A binder for this site on a PqqD family protein from Bacillaceae faces a mixed surface, where aliphatic and aromatic side chains lie among acidic ones. It must cover the nonpolar groups without stranding the carboxylates. The binder here is a nanobody, numbered sequentially along its chain, as is the target. Every structure and binding outcome below comes from computation rather than experiment.

Target sequence: MSREICVIQNVQLTELHNEAILFSIDSGVYYSLDEIGLDIWSLISNSRDSIRIKEIEDYLLITYQISEHDKETISADVKDFIYSLESKGLVKIT

Starting nanobody: QVQLQESGGGLVQAGGSLRLSCAVSGSVSGLNEYDWYRQAPGKQRELVASLSIFSPRKYADSVKGRFTITRDNAKNTVYLQMNSLKPEDTAVYYCHAVKKPLGRAGESDDYWGQGTQVTVSS

Replacements are always in the binder. Each trial is compared with the template, the best design up to that point.

Trial 1 combines F54R and R104S. In CDR2, Phe54 rests against target Ile36, Tyr64, Ile66 and Ile74; in CDR3, Arg104 lies along target Tyr31 and Phe81. With both replacements, predicted affinity falls. Arg54 keeps only Ile36, Ser104 keeps only Tyr31, and binder Ile53 loses target Ile66. Nonpolar contact shrinks at both sites, so either could be responsible.

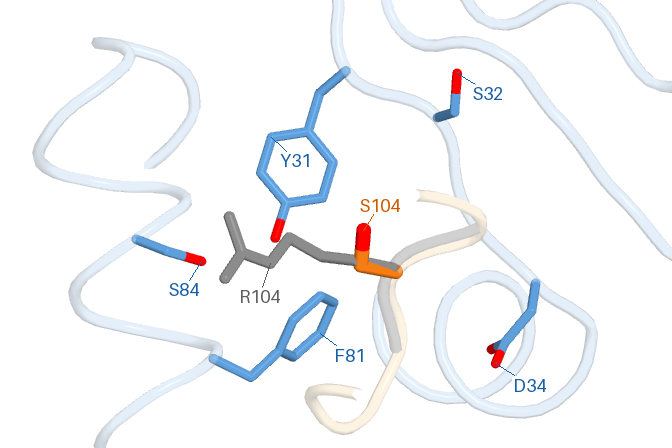
R104S near target Tyr31 and Phe81, with the old side chain gray, the new one orange and target residues blue. Each close-up shows one of several predicted models, with close polar atoms joined by dashes; the text counts only contacts that most of the models share.

Trial 2 makes F54L alone, removing the ring from that same hydrophobic patch. The variant is predicted to be neither stronger nor weaker than the template, which stays. Leu54 retains target Ile36 and Tyr64, suggesting that a smaller nonpolar group can suffice.

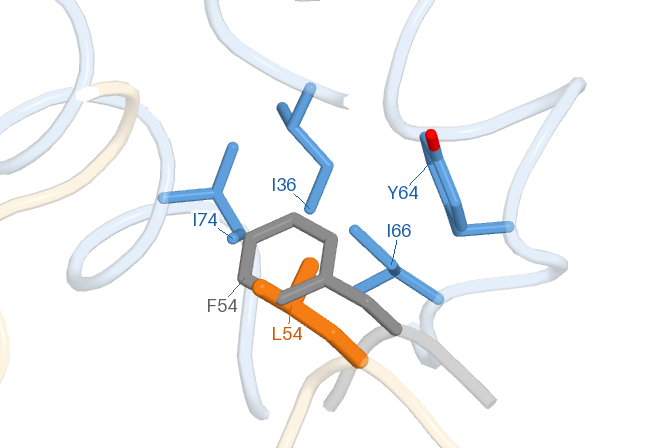
F54L beside target Ile36, Tyr64, Ile66 and Ile74.

Trial 3 introduces G103R in CDR3, where the glycine backbone hydrogen-bonds to the backbone of target Asp34. The replacement is predicted to be highly detrimental, and no reliable bound arrangement emerges. This close main-chain approach probably leaves little room for a side chain.

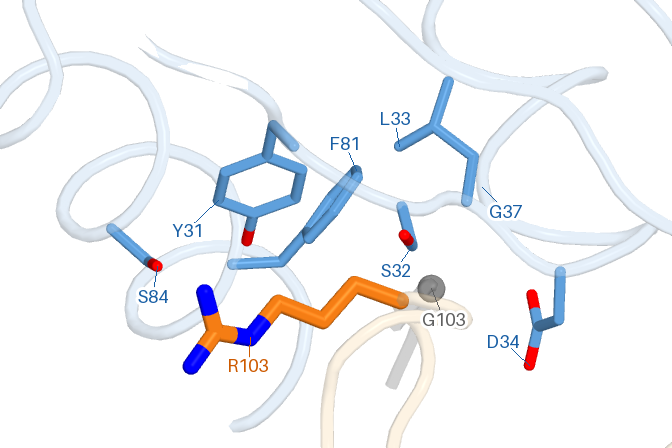
G103R, overlaid on the template's pose, near target Tyr31, Asp34 and Phe81.

Trial 4 pairs G103S with A105R. Gly103 bonds to target Asp34, while Ala105 makes a backbone hydrogen bond to target Ser32 and touches Ser32, Leu33 and Asp34. Computationally, the variant compares very unfavorably, and its placement is uncertain. Either added side chain could disturb the backbone pairing.

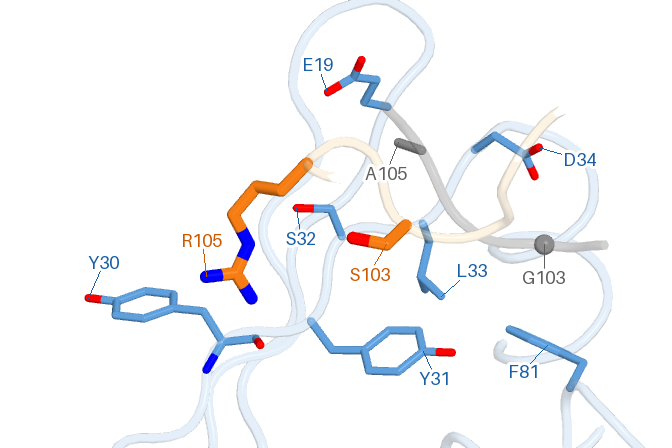
G103S and A105R, overlaid on the template's pose, near target Ser32, Leu33 and Asp34.

Trial 5 makes K100H, replacing a CDR3 lysine that forms a salt bridge with target Asp34. Predicted affinity holds steady, and the lysine stays. His100 has no persistent partner, while binder Leu102 gains target Phe81. The salt bridge may be worth little, or the new contact may offset its loss.

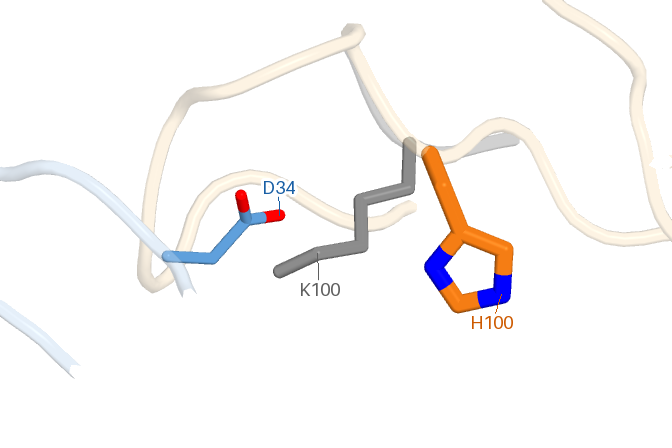
K100H beside target Asp34.

Trial 6 combines I53M and L102Y. Ile53 in CDR2 touches target Ile66, Asp70 and Ile74, and Leu102 in CDR3 sits against target Ile36, Asp77 and Val78. The variant is a far weaker predicted binder, with no dependable pose. Tyrosine may be too bulky for the leucine's place, although the methionine could also be at fault.

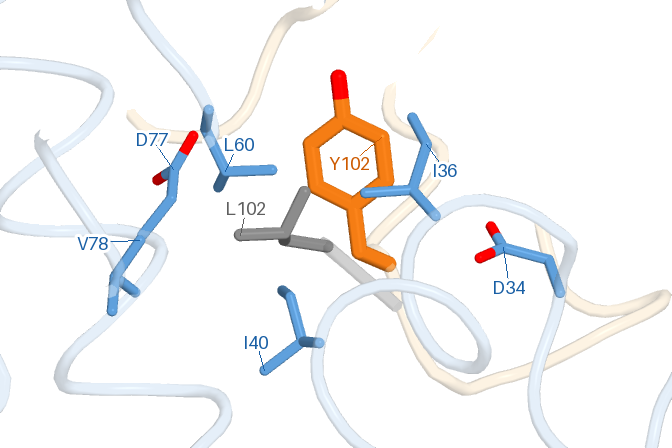
L102Y, overlaid on the template's pose, among target Ile36, Ile40, Asp77 and Val78.

Trial 7 brings together Y34W and F54Y. Binder Tyr34, in CDR1, makes no lasting target contact, whereas Phe54 covers target Ile36, Tyr64, Ile66 and Ile74. The pair is predicted to be beneficial and enters the template. Trp34 also stays off the target. Tyr54 keeps the isoleucines, gives up Tyr64 and hydrogen-bonds to target Asp77, while binder Ile53 loses Ile74. A hydroxyl that meets a carboxylate beside a nonpolar patch is a plausible benefit, but it is not tested alone.

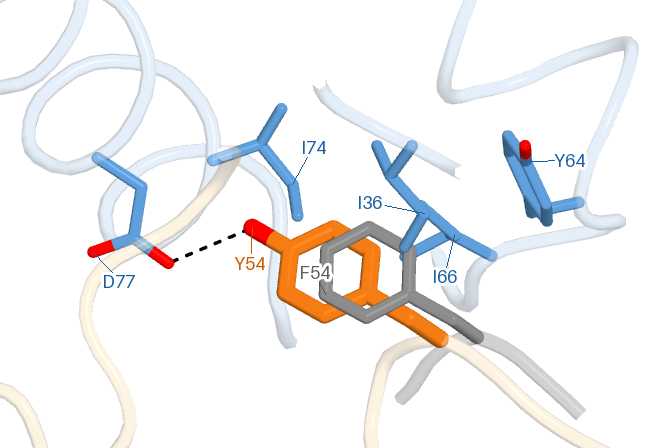
F54Y among target Ile36, Ile66, Ile74 and Asp77.

Trial 8 applies P101D and G103F in CDR3. Pro101 has no regular target partner, and Gly103 pairs with the backbone of target Asp34. In the computation, the variant binds much less favorably and lacks a trustworthy pose. Crowding at position 103 may recur, and exchanging proline for an acid could also unsettle the loop.

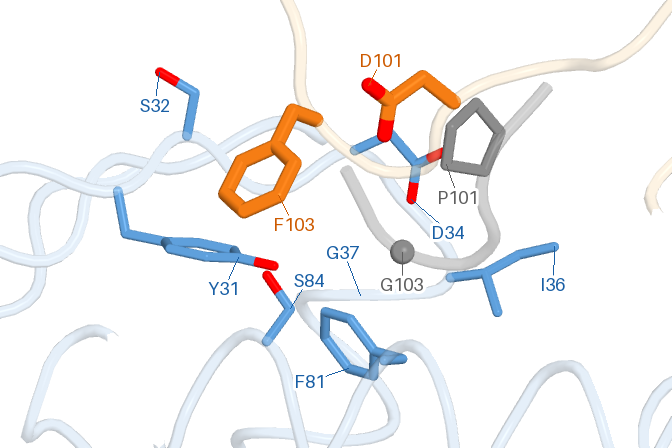
P101D and G103F, overlaid on the template's pose, near target Tyr31, Asp34 and Phe81.

Trial 9 combines I53V and Y54F. Ile53 now touches target Asp70 and Thr73, and Tyr54 spans the isoleucine patch and bonds to target Asp77. Predicted affinity drops. Val53 contacts Ile66 and Ile74 instead, and Phe54 regains Tyr64 but cannot make the hydrogen bond. This fits a useful hydroxyl, though the shorter residue 53 may contribute.

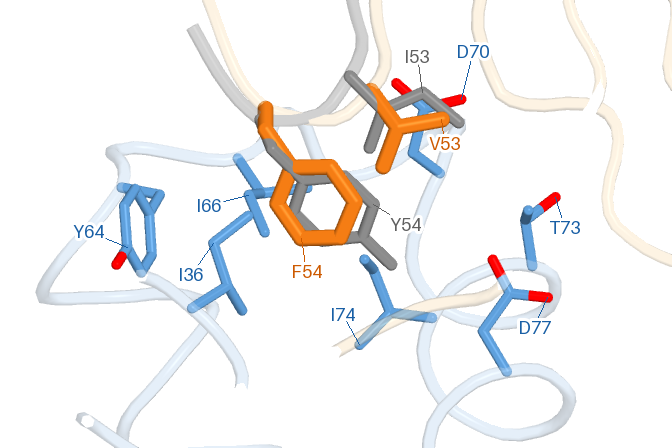
I53V and Y54F near target Ile66, Asp70, Ile74 and Asp77.

Trial 10 pairs Y54V with L102I. Tyr54 meets target Ile36, Ile66, Ile74 and Asp77, and Leu102 meets target Ile36, Ile40, Asp77 and Val78. The variant is predicted to be about as strong as the template and is not adopted. Val54 keeps only Ile36, and Ile102 loses Ile40. Binder Ile53 recovers Ile74, and Gly103 gains a further hydrogen bond to target Asp34. These gains may compensate, so the tyrosine does not appear indispensable.

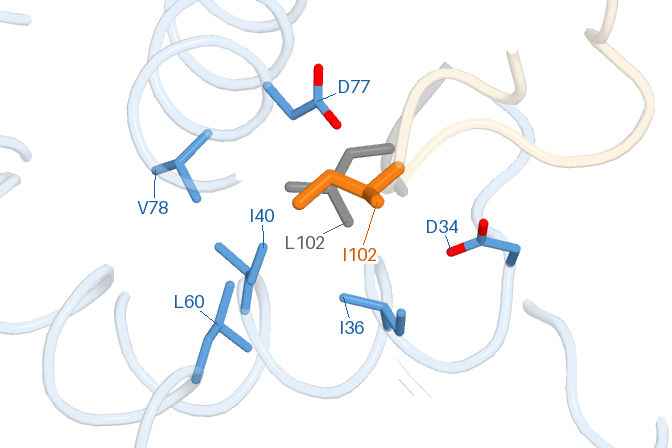
L102I among target Ile36, Ile40, Asp77 and Val78.

Trial 11 makes I53M and G103L. Ile53 lies against target Asp70 and Thr73, and Gly103 bonds to target Asp34. Together they are predicted to be very harmful to binding, and the complex cannot be modelled with confidence. Loss of the glycine is a likely cause, though methionine is not cleared.

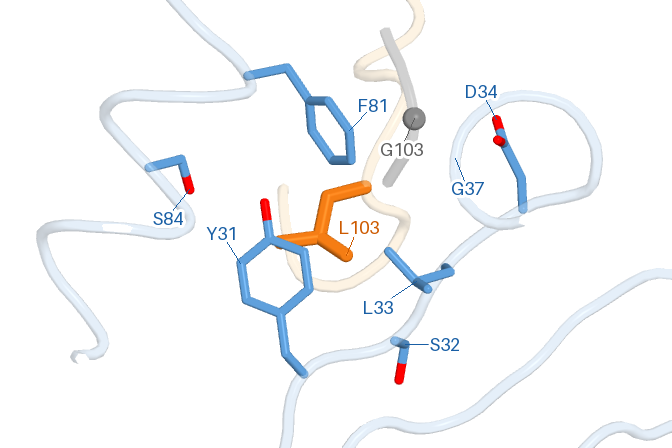
G103L, overlaid on the template's pose, near target Tyr31, Leu33 and Asp34.

Trial 12 combines G103L with R104K. Beside the backbone-bonded glycine, Arg104 covers target Tyr31 and Phe81 and hydrogen-bonds to target Ser84. The computed comparison is strongly unfavorable, again without a reliable pose. Lysine preserves the charge, so suspicion falls mainly on the leucine, although the flat guanidinium group is also lost.

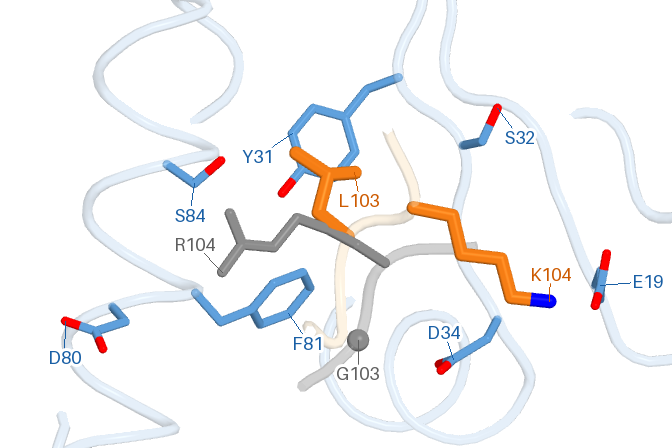
G103L and R104K, overlaid on the template's pose, near target Tyr31, Phe81 and Ser84.

Trial 13 makes Y54N, replacing the ring that touches target Ile36, Ile66 and Ile74 and bonds to Asp77. Predicted affinity falls sharply. Asn54 only grazes target Ile36 and Tyr64; binder Ile53 gains Ile74, but Leu102 loses Ile40. Given the tolerance of leucine and valine here, the likely problem is polarity rather than size alone.

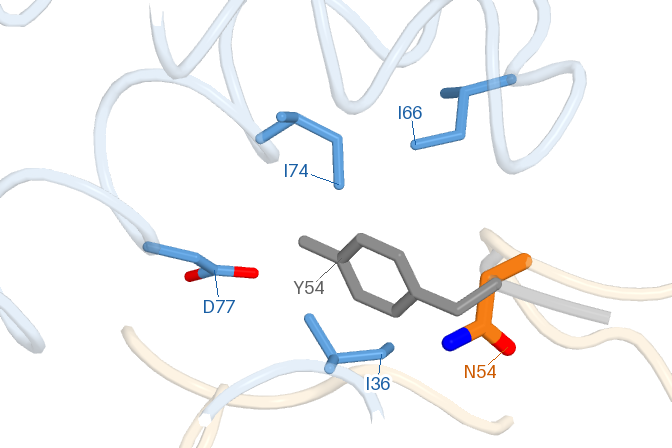
Y54N beside target Ile36, Ile66, Ile74 and Asp77.

Trial 14 pairs I53V with G103I, altering the residue against target Asp70 and Thr73 and the one bonded to target Asp34. The variant is predicted to be much the weaker binder. Val53 adds target Ile74, and Ile103 settles against target Tyr31, Leu33 and Phe81. The backbone bond to Asp34 passes to binder Leu102, which loses Ile40 and Val78, and Arg104 leaves Tyr31. The loop seems to accommodate a side chain only by shifting, a cost that new contacts elsewhere apparently fail to repay.

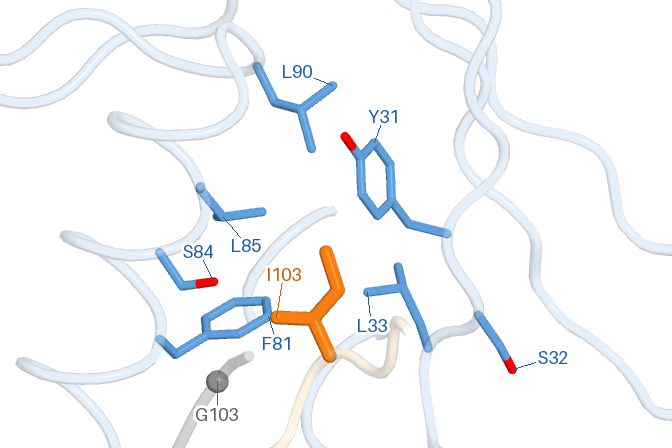
G103I near target Tyr31, Leu33 and Phe81, with the template overlaid on the new pose.

Trial 15 applies L102M and A105I. Leu102 sits among target Ile36, Ile40, Asp77 and Val78, and Ala105 adjoins target Ser32 to Asp34. The pair is predicted to be detrimental. Met102 reaches further, adding target Leu60 and Phe81, while Ile105 lies against target Leu33, Phe81 and Lys88. The backbone bond to Ser32 and the Lys100 salt bridge disappear. Wider contact may come with a poorer fit, but neither replacement is isolated.

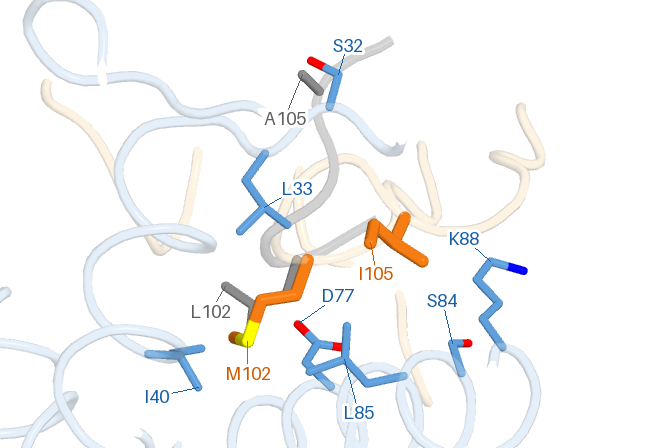
L102M and A105I near target Leu33, Ile40, Asp77 and Lys88.

Trial 16 combines R57T and A105L. Arg57 in CDR2 has no stable target contact, and Ala105 is backbone-bonded to target Ser32. Computationally, the variant binds comparably, so the template stands. Thr57 remains uninvolved, and Leu105 meets target Leu33, Phe81 and Leu85. The Ser32 bond and the Lys100 salt bridge again go, but binder Arg104 pairs with target Glu19 and binder Asn32 bonds to target Asp77. Gains and losses appear to balance.

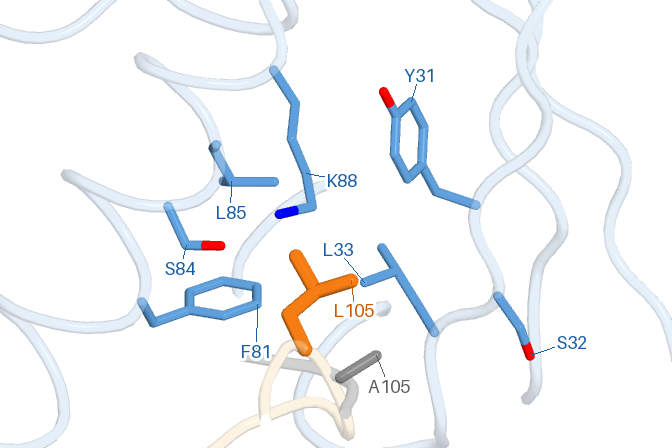
A105L near target Leu33, Phe81 and Leu85, with the template overlaid on the new pose.

Trial 17 makes G30E and W34Y, at CDR1 positions that have no consistent target contact. Predicted affinity rises, and both are carried forward. Glu30 merely brushes target Asp77, and the restored Tyr34 stays clear. However, binder Ser29 now touches target Glu72 and hydrogen-bonds to Thr73, and binder Asn32 bonds to Asp77, while the Lys100 salt bridge and the Ala105 bond to target Ser32 are lost. An indirect repositioning of CDR1 is plausible, though it cannot be assigned to either replacement.

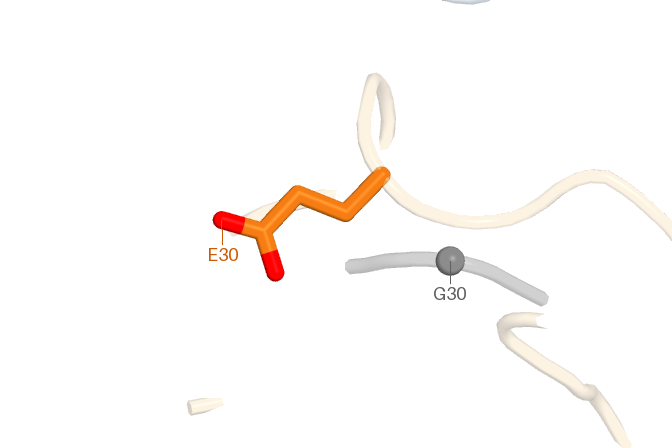
G30E, with no target residue near enough to be drawn.

Trial 18 introduces L31V in CDR1, where the leucine only skims target Thr73. The variant is the stronger predicted binder and becomes the template. Val31 makes the same marginal contact, so the interface does not explain the gain.

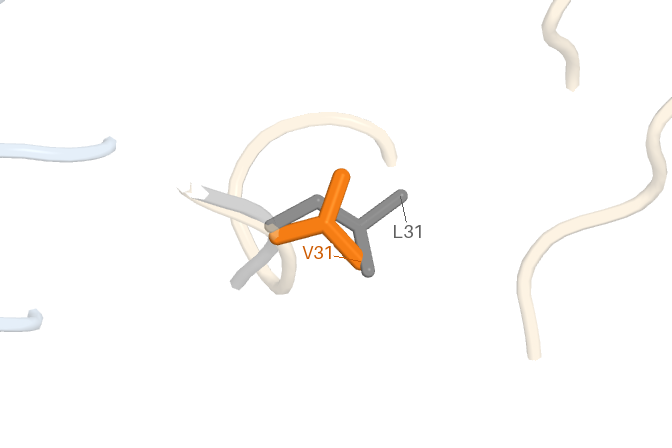
L31V, with no target residue within drawing range.

Trial 19 pairs V31L with P101L. Val31 lightly touches target Thr73, and Pro101 has no steady partner. The combination is predicted to be strongly detrimental. Leu31 makes no lasting contact, and Leu101 grazes target Asp80. Ala105 recovers its bond to target Ser32, but binder Ser29 loses target Glu72, and framework Asn73 loses target Ser67 and His69. Undoing L31V probably explains part of the decline, and removing a loop-stiffening proline may add to it.

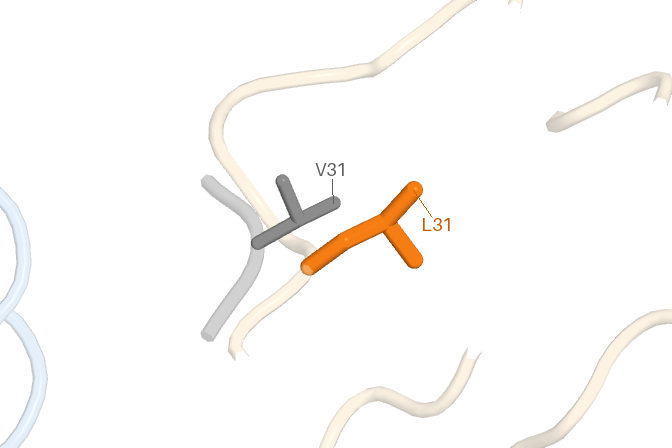
V31L, with no target residue close enough to appear.

The best design overall is that of trial 18. It differs from the start by G30E, L31V and F54Y, is predicted to bind far better, and has a confidently modelled interface.

Final nanobody: QVQLQESGGGLVQAGGSLRLSCAVSGSVSEVNEYDWYRQAPGKQRELVASLSIYSPRKYADSVKGRFTITRDNAKNTVYLQMNSLKPEDTAVYYCHAVKKPLGRAGESDDYWGQGTQVTVSS

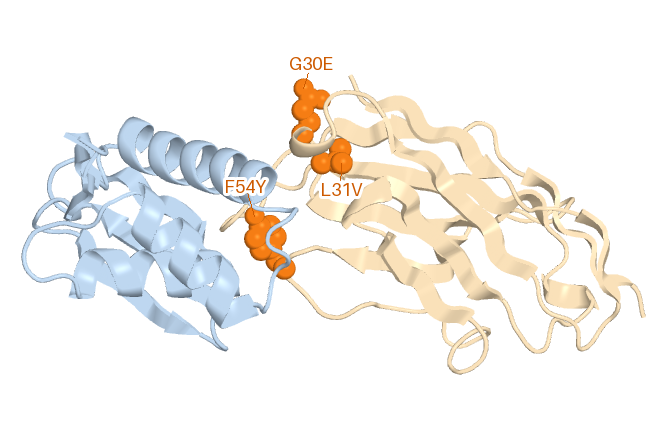
The final complex, with the target pale blue, the binder pale orange and side chains that differ from the start as orange spheres.

The predictions favor a core built on binder positions 54 and 102 to 104. Position 54 needs nonpolar surface against target Ile36 and Ile66, with tyrosine also able to bond to Asp77. Position 102 suits leucine, or perhaps isoleucine, against target Ile36, Asp77 and Val78. Position 103 calls for glycine, paired with the backbone of target Asp34, and Arg104 covers target Tyr31 and Phe81.

Around this core, the favored design keeps Ile53 against target Asp70 and Thr73 and meets the acidic residues with polar partners: binder Arg71 with target Asp70, Lys99 with Asp80, and Asn32 with Asp77. These pairings are not tested directly, whereas the Lys100 salt bridge and the Ala105 backbone bond appear dispensable. In CDR1, valine is preferred to leucine at position 31, and Glu30 arrives with a predicted gain despite little direct contact.

The predictions argue most clearly against any side chain at position 103 and a small polar one at 54. Enlarging Leu102, changing Ile53 or replacing Pro101 also accompanies weaker predicted binding, although each is tested only in combination.